The binder in this study covers a patch of strands, loops and a helical stretch on an ADP-ribosyl-(dinitrogen reductase) hydrolase from Pseudomonadota, possibly a single domain of that protein. The patch takes in the amino terminus and several aromatic side chains. The binder is a nanobody of 121 residues, numbered sequentially along its chain rather than by an antibody scheme. Every structure and effect on binding described here is computed, not measured.

Target sequence: MKNLITSQSVLDHIWEKHQLRRVDVEECFLNHFESKYIEDDRTKNKTNPPTYWFISENHQSVRLKVACVFKDGHVYLKTAYPPNEVELSIYNNSK

Starting nanobody: QVQLQESGGGLVQPGGSLRLSCAASGRTFSRYNPSWFRQAPGKEREFVAVAFWFEGITFYADSVQGRFTVSRDDAKNTVYLQMNSLKPEDTAVYYCAIRALDSNGRPVDYWGQGTQVTVSS

Predicted starting complex, target first:
Amino acid sequence: MKNLITSQSVLDHIWEKHQLRRVDVEECFLNHFESKYIEDDRTKNKTNPPTYWFISENHQSVRLKVACVFKDGHVYLKTAYPPNEVELSIYNNSK
Amino acid sequence: QVQLQESGGGLVQPGGSLRLSCAASGRTFSRYNPSWFRQAPGKEREFVAVAFWFEGITFYADSVQGRFTVSRDDAKNTVYLQMNSLKPEDTAVYYCAIRALDSNGRPVDYWGQGTQVTVSS
Repeated sequence: MKNLITSQSVLDHIWEKHQLRRVDVEECFLNHFESKYIEDDRTKNKTNPPTYWFISENHQSVRLKVACVFKDGHVYLKTAYPPNEVELSIYNNSK
Repeated sequence: QVQLQESGGGLVQPGGSLRLSCAASGRTFSRYNPSWFRQAPGKEREFVAVAFWFEGITFYADSVQGRFTVSRDDAKNTVYLQMNSLKPEDTAVYYCAIRALDSNGRPVDYWGQGTQVTVSS
């Protein structure tokens, strides 16, 4: 997935903290249902361009939150990790 | 229920081009990410391309990047795969698919019947 941009610092972070690799993120995009993305619009976390997140699974059925920025036909990975119950509730109850 | 029907497959020489179409009925593509997959004889089905509803984002398998273009026409409820610079290793049955929710809110995959693409001299 050439349009998925992952910096080495982001890849190192998700590996060190969560034992996740780029392929886990790619699989989350492939498994994403109904194109639901939630904007992270909390005042302290607001970005330009906006950060969006969604919940999906890798091919091992591990549930993952993926946070990214969309710009000029590319997707910039910000982070990925297993979601907590609050994040799951927000995601499941959003449109 | 959604029904997916691929068309546009055929026999083509290396370096040639084909355009596949996938028409949907029963549901619209408007909130879905229609995808193309392929399966060569004796191999597992593999991802080719996806046309995301959100932000017009497209993703491609590394093996087709730069040669294939996925697009969608939501008004016609159709997704396309333009295949250029075809190689013998592109020979496969090509499927379109969507991942959706059933009436109980559970994930379900809908697949077309497939269209054969053969790249051979």

At the outset, the binder's CDR2 loop lies across the target's amino terminus, Phe29, Tyr37, Tyr52 and Phe70. CDR1 meets target Glu34 and Ser35, while CDR3 reaches target Asn31, Phe33 and Glu34. Each candidate is built from the running best, initially this starting design, and compared with it. All substitutions are in the binder.

## Candidate 1

Here tryptophan 53 to alanine is examined, and predicted binding is enhanced. In CDR2, the tryptophan rests against target Ser35, which the alanine only grazes. A large ring may gain little from so small and polar a partner, though the contacts alone do not explain the improvement. Ala53 is carried forward.

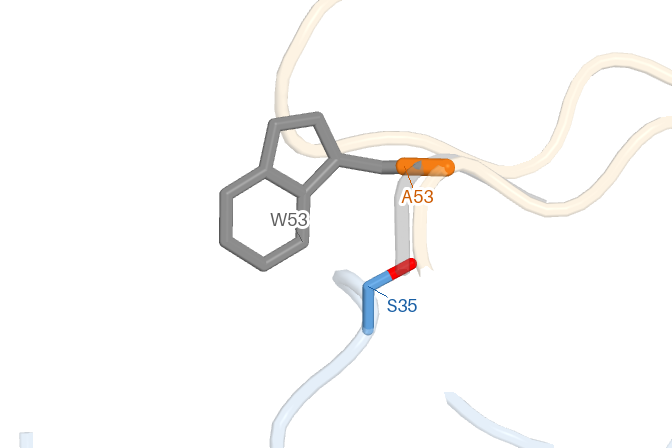
Tryptophan 53 to alanine beside target Ser35, with the old side chain gray, the new one orange and target residues blue. Only one of the repeated predictions is pictured each time, with dashes for its possible hydrogen bonds; the text follows the consensus of the predictions, so the two can differ.

## Candidate 2

Once arginine 31 to tryptophan, tyrosine 32 to glutamate, phenylalanine 54 to glutamine and glutamate 55 to aspartate are introduced, the predicted interaction weakens sharply. No reliable binding arrangement emerges. Previously, binder Tyr32 lay against target Glu34, and Phe54 against target Tyr37, Tyr52 and Phe70. Placing an acid near an acid, or removing a ring from an aromatic cluster, could each be costly, but the causes cannot be separated. The running best stays.

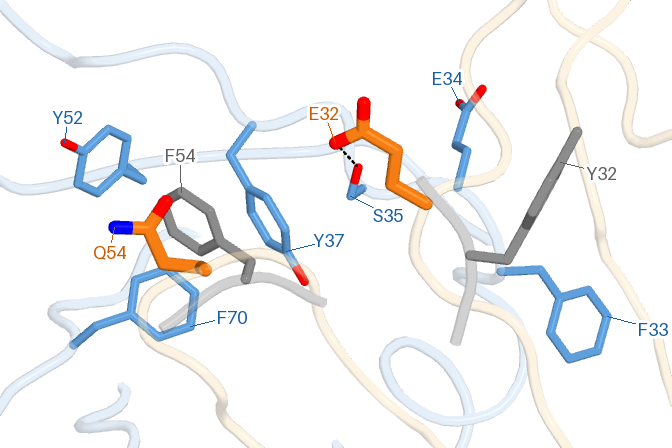
Phenylalanine 54 to glutamine and tyrosine 32 to glutamate, with target Glu34, Tyr37, Tyr52 and Phe70.

## Candidate 3

Proline 107 to valine yields a binder predicted to be tighter. Both CDR3 residues sit against target Phe33, and binder Asn33 loses its hydrogen bond to target Ser35. Valine may fit the ring better or free the loop from proline's constraint, but the contacts do not settle this. Val107 joins the running best.

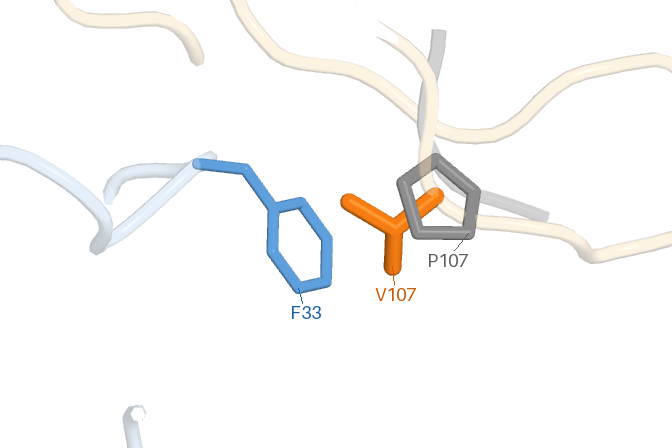
Proline 107 to valine beside target Phe33.

## Candidate 4

Change: arginine 31 to lysine. Predicted effect on the binder's hold: neither tighter nor looser. In CDR1, lysine keeps the backbone hydrogen bond to target Ser35 but loses arginine's salt bridge to target Glu34, suggesting that the bridge contributes little. Arg31 stays.

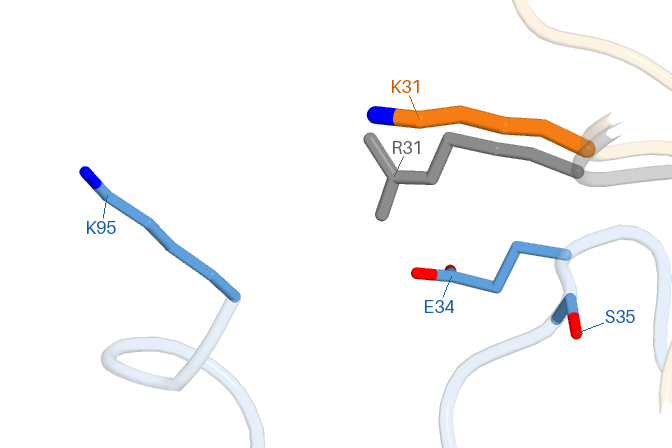
Arginine 31 to lysine, with target Glu34, Ser35 and Lys95.

## Candidate 5

Here phenylalanine 59 to tryptophan is examined, and predicted binding is greatly diminished. Binder Phe59, in CDR2, nestles among target Met1, Asn3, Leu4, Phe29 and Val75. Tryptophan keeps most of these neighbours but loses Val75 and meets target Glu26, as though too large to seat itself the same way. Phe59 is retained.

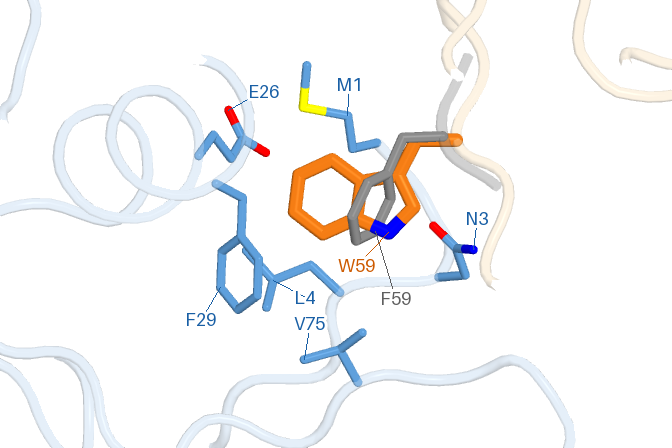
Phenylalanine 59 to tryptophan among target Met1, Leu4, Glu26, Phe29 and Val75.

## Candidate 6

Once phenylalanine 59 to isoleucine is introduced, the modelled interaction weakens severely. The complex can no longer be placed with confidence. Isoleucine is hydrophobic but shorter and branched, so the pocket around target Leu4 and Phe29 appears to need the right shape as well. The substitution is dropped.

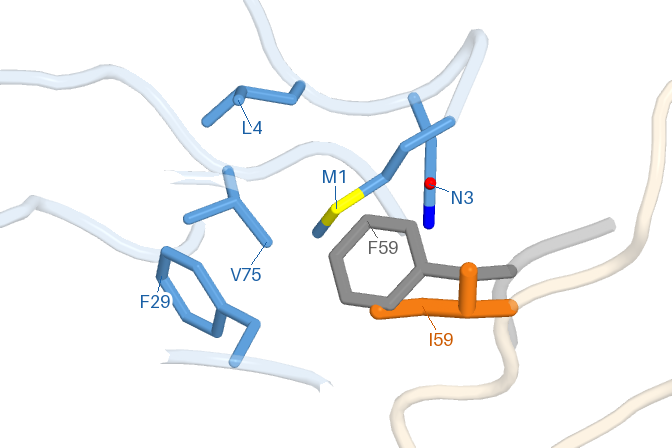
Phenylalanine 59 to isoleucine, with target Met1, Leu4, Phe29 and Val75.

## Candidate 7

Phenylalanine 54 to leucine yields a binder predicted to be much looser. This CDR2 position still reaches target Tyr37 and Phe70 but loses target Tyr52, and neighbouring binder Glu55 leaves Phe70. Binder Asn33 regains its bond to target Ser35, without rescuing the design. A flat ring probably fills the aromatic cluster in a way leucine cannot. Phe54 stays.

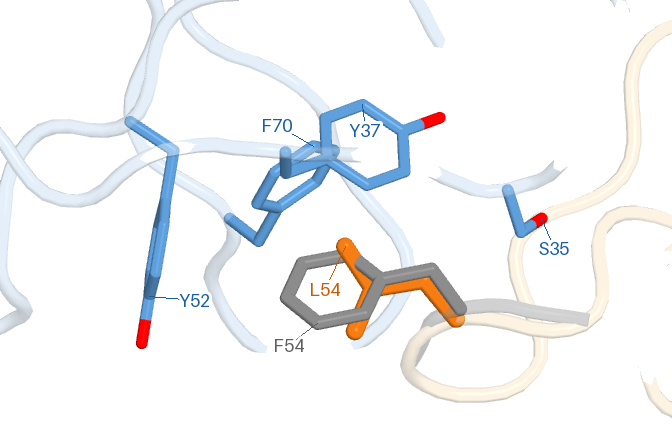
Phenylalanine 54 to leucine against target Tyr37, Tyr52 and Phe70.

## Candidate 8

Change: phenylalanine 52 to lysine. Predicted effect on the binder's hold: tighter. The CDR2 phenylalanine leans on target Phe29, whereas lysine hydrogen-bonds to that residue's backbone. Backbone carbonyls are good partners for an amine on a long, flexible arm, which may explain the gain. Lys52 is carried forward.

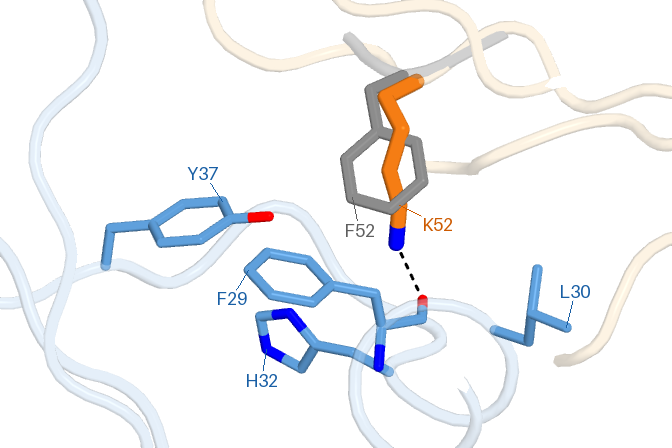
Phenylalanine 52 to lysine near target Phe29, Leu30, His32 and Tyr37.

## Candidate 9

Here leucine 101 to arginine is examined, and predicted binding is essentially unaffected. Both CDR3 side chains lie against target Phe33. Arginine's hydrocarbon stem can plausibly stand in for leucine there. The running best is unchanged.

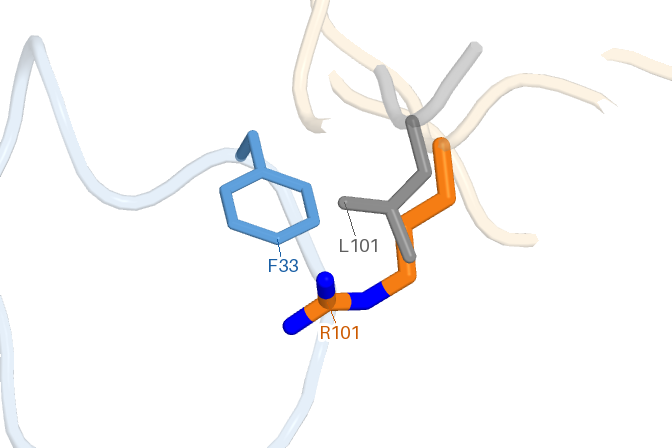
Leucine 101 to arginine beside target Phe33.

## Candidate 10

Once arginine 31 to lysine is introduced, now alongside Lys52, the predicted interaction persists much as before. A backbone hydrogen bond to target Ser35 remains, and binder Asn33 gains a bond to the backbone of target Phe33. Position 31 seems to work mainly through its main chain. Arg31 again stays.

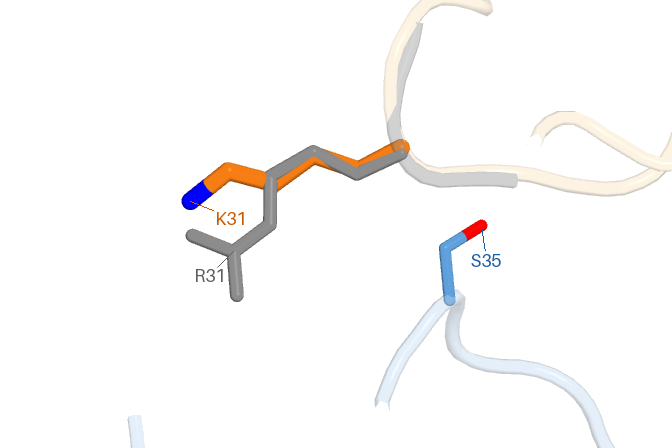
Arginine 31 to lysine beside target Ser35.

## Candidate 11

Lysine 52 to leucine, alanine 53 to glycine, glutamate 55 to glycine and leucine 101 to arginine together yield a binder predicted to be about equivalent to the running best. Leu52 trades the hydrogen bond to target Phe29 for packing, Gly55 gives up target Phe70, and binder Asp62 loses its bond to target Met1. Meanwhile the Gly53 backbone and binder Asn33 gain bonds to target Ser35. Gains may offset losses, and the set is not adopted.

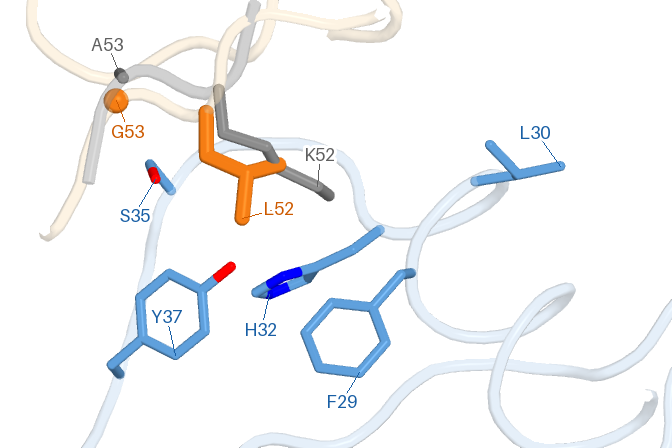
Lysine 52 to leucine and alanine 53 to glycine, with target Phe29, His32 and Ser35.

## Candidate 12

Changes: tyrosine 32 to methionine, phenylalanine 54 to tyrosine, phenylalanine 59 to leucine and arginine 99 to serine. Predicted effect on the binder's hold: far looser. The model finds no dependable placement. Both phenylalanines had already proved sensitive, and serine lacks the reach with which binder Arg99 bonds to target Asn31 and covers target Phe33. No single substitution can be blamed, and none is kept.

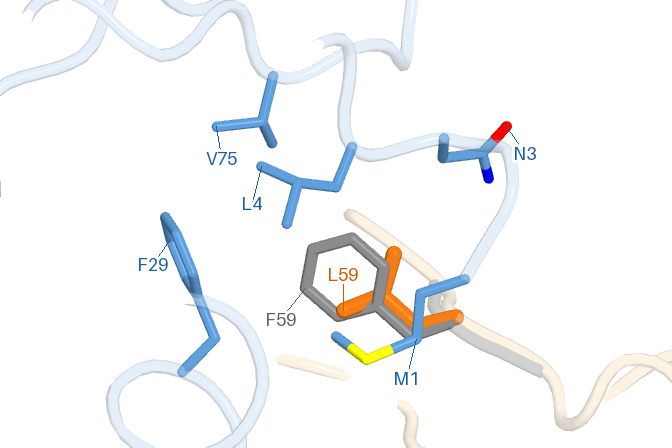
Phenylalanine 59 to leucine, laid onto the earlier design's pose, with target Met1, Leu4, Phe29 and Val75.

## Candidate 13

Here arginine 31 to lysine, tyrosine 32 to arginine, glutamate 55 to arginine and leucine 101 to arginine are examined together, and predicted binding is enhanced. Where Glu55 only lay against target Phe70, Arg55 also packs against target Tyr52 and hydrogen-bonds to it. Arginine's flat, charged head suits aromatic neighbours. Arg32 merely brushes target Phe33 and Ser35, while binder Asn33 gains a bond to the Phe33 backbone.

The substitutions at 31 and 101 were neutral alone, which points toward 55 or 32, but neither is isolated. The whole set enters the running best.

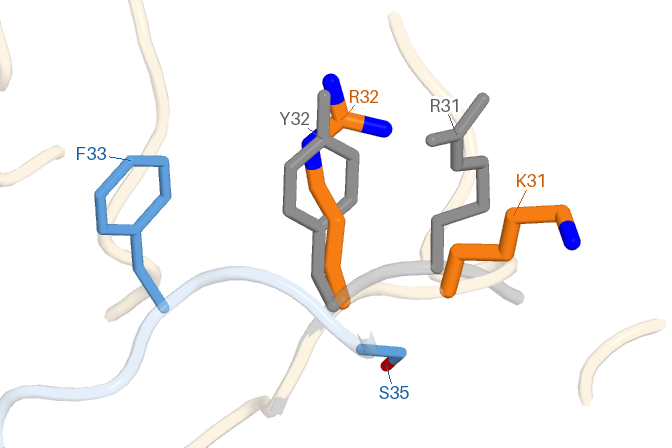
Arginine 31 to lysine and tyrosine 32 to arginine, with target Phe33 and Ser35.

## Candidate 14

Once arginine 101 to lysine is introduced, the modelled interaction persists at about the same strength. Lysine lies against target Phe33, as arginine and leucine did, so a hydrocarbon stretch seems to matter more here than the group at its tip. Arg101 stays.

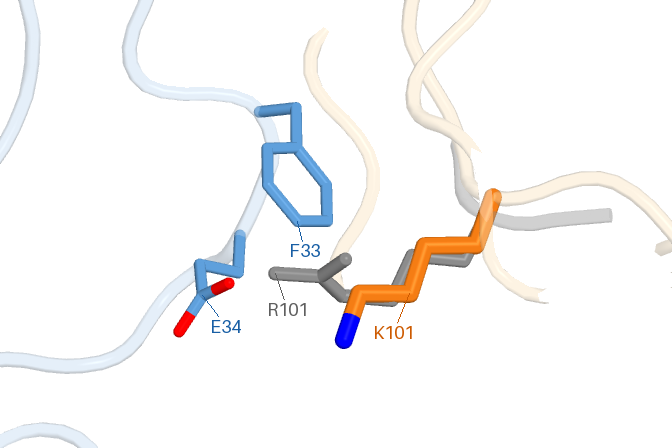
Arginine 101 to lysine near target Phe33 and Glu34.

## Candidate 15

Lysine 52 to leucine, arginine 55 to glycine, valine 107 to proline and aspartate 109 to threonine together yield a binder predicted to be looser. Leu52 cannot make lysine's bonds to the backbone of target Phe29 and His32, and Gly55 abandons target Tyr52 and Phe70. Pro107 still meets target Phe33, and position 109 has no lasting contact either way. Several hydrogen bonds from CDR1 and binder Arg99 also shift. Undoing earlier gains probably explains the decline, though the shares are unknown. The running best stands.

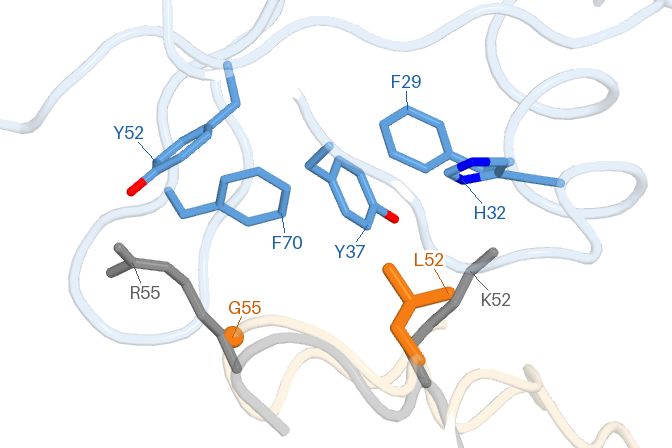
Lysine 52 to leucine and arginine 55 to glycine, with target Phe29, His32, Tyr52 and Phe70.

## Candidate 16

Changes: alanine 53 to arginine, arginine 55 to glutamate, isoleucine 57 to phenylalanine and arginine 101 to leucine. Predicted effect on the binder's hold: much looser. No trustworthy complex is obtained. Binder Ile57 had fitted against target Phe70, Gly73 and Val75, where a ring may be too bulky. Added bulk at 53 or the loss of Arg55 could also contribute. The set is discarded.

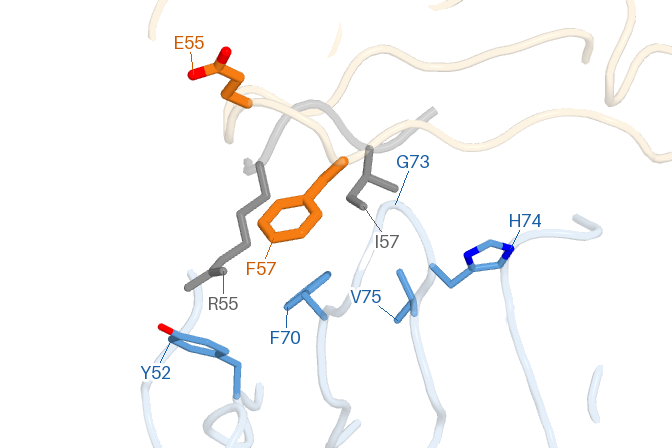
Isoleucine 57 to phenylalanine and arginine 55 to glutamate, with target Tyr52, Phe70, Gly73 and Val75.

## Candidate 17

Here phenylalanine 59 to tyrosine is examined, and predicted binding is greatly diminished. The binder's position becomes uncertain, although only a hydroxyl has been added. The largely hydrophobic pocket at target Leu4, Phe29 and Val75 may offer that group neither room nor a partner. Phe59 is kept.

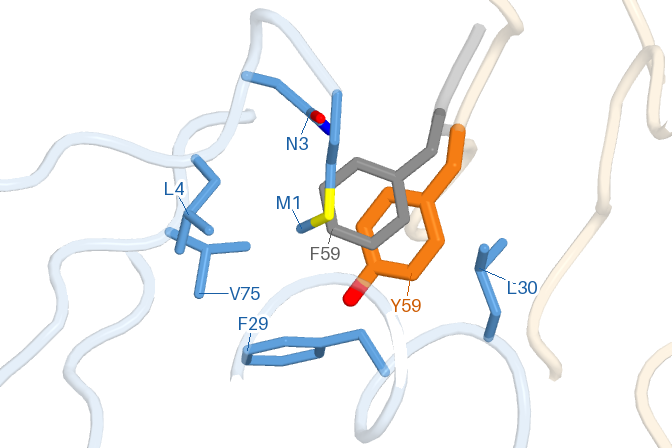
Phenylalanine 59 to tyrosine among target Met1, Leu4, Phe29 and Val75.

## Candidate 18

Once phenylalanine 59 to isoleucine is introduced into the present running best, the predicted interaction again weakens sharply. This time a complex is modelled, with isoleucine touching target Met1 and Leu30 but missing Asn3, Leu4, Phe29 and Val75. Binder Ile57 loses target Gly73, and binder Tyr60 loses its backbone bond to Met1. The phenyl ring seems to hold its neighbours in place too, and it stays.

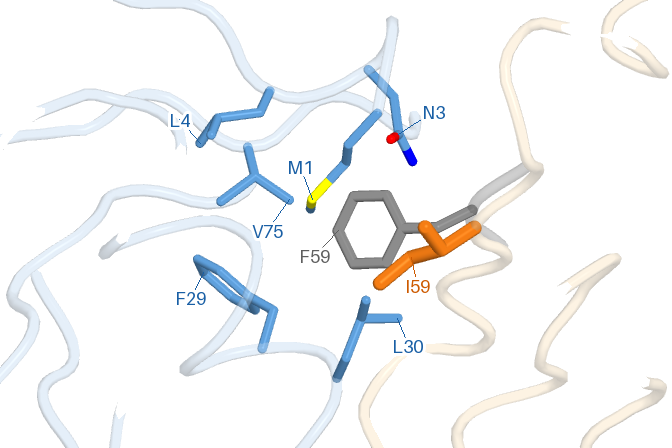
Phenylalanine 59 to isoleucine, with target Met1, Leu4, Phe29, Leu30 and Val75.

## Candidate 19

Isoleucine 57 to serine yields a binder predicted to be far looser. Serine only skims target Phe70 and Val75 and loses Gly73, while binder Lys52 gains some packing against target Phe29. A small polar side chain probably leaves this hydrophobic surface poorly covered. Ile57 is retained.

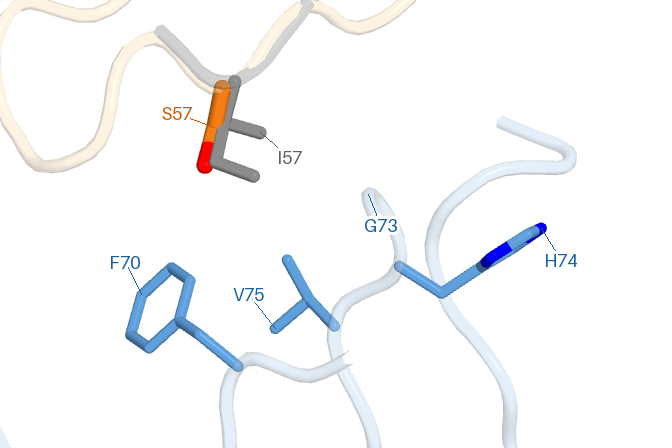
Isoleucine 57 to serine, with target Phe70, Gly73 and Val75.

## What the target wants

The overall best is candidate 13, which has a confidently modelled interface and is predicted to bind far better than the starting design. It carries the substituted residues Lys31, Arg32, Lys52, Ala53, Arg55, Arg101 and Val107.

Final sequence: QVQLQESGGGLVQPGGSLRLSCAASGRTFSKRNPSWFRQAPGKEREFVAVAKAFRGITFYADSVQGRFTVSRDDAKNTVYLQMNSLKPEDTAVYYCAIRARDSNGRVVDYWGQGTQVTVSS

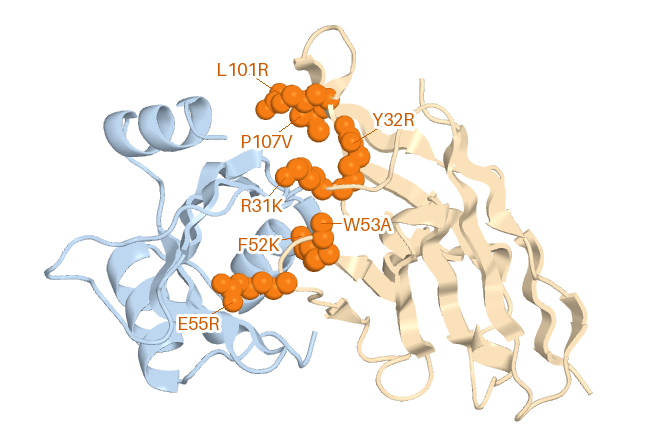
The whole final complex, with the target pale blue, the binder pale orange and the side chains that differ from the start as orange spheres.

The predictions favor a hydrophobic core supplied by CDR2. Binder position 59 needs phenylalanine for the pocket between the target's amino terminus, Phe29 and Val75. Position 54 favors phenylalanine against target Tyr37, Tyr52 and Phe70, and position 57 favors isoleucine over target Phe70, Gly73 and Val75.

Around that core, they favor lysine at binder position 52 to reach the backbone of target Phe29 and His32, a small residue at 53, and valine at 107 against target Phe33. Arginine at 55 suits target Tyr52, though its support comes only from combined substitutions. Binder Arg99, never changed alone, bonds to target Asn31 and forms a salt bridge with target Glu57 in the final model. Position 31 accepts arginine or lysine, and 101 accepts either of those or leucine.

The substitutions to avoid, by these predictions, are those that reshape the core: a larger ring, an added hydroxyl or a branched aliphatic chain at 59, leucine at 54, and a small polar residue at 57.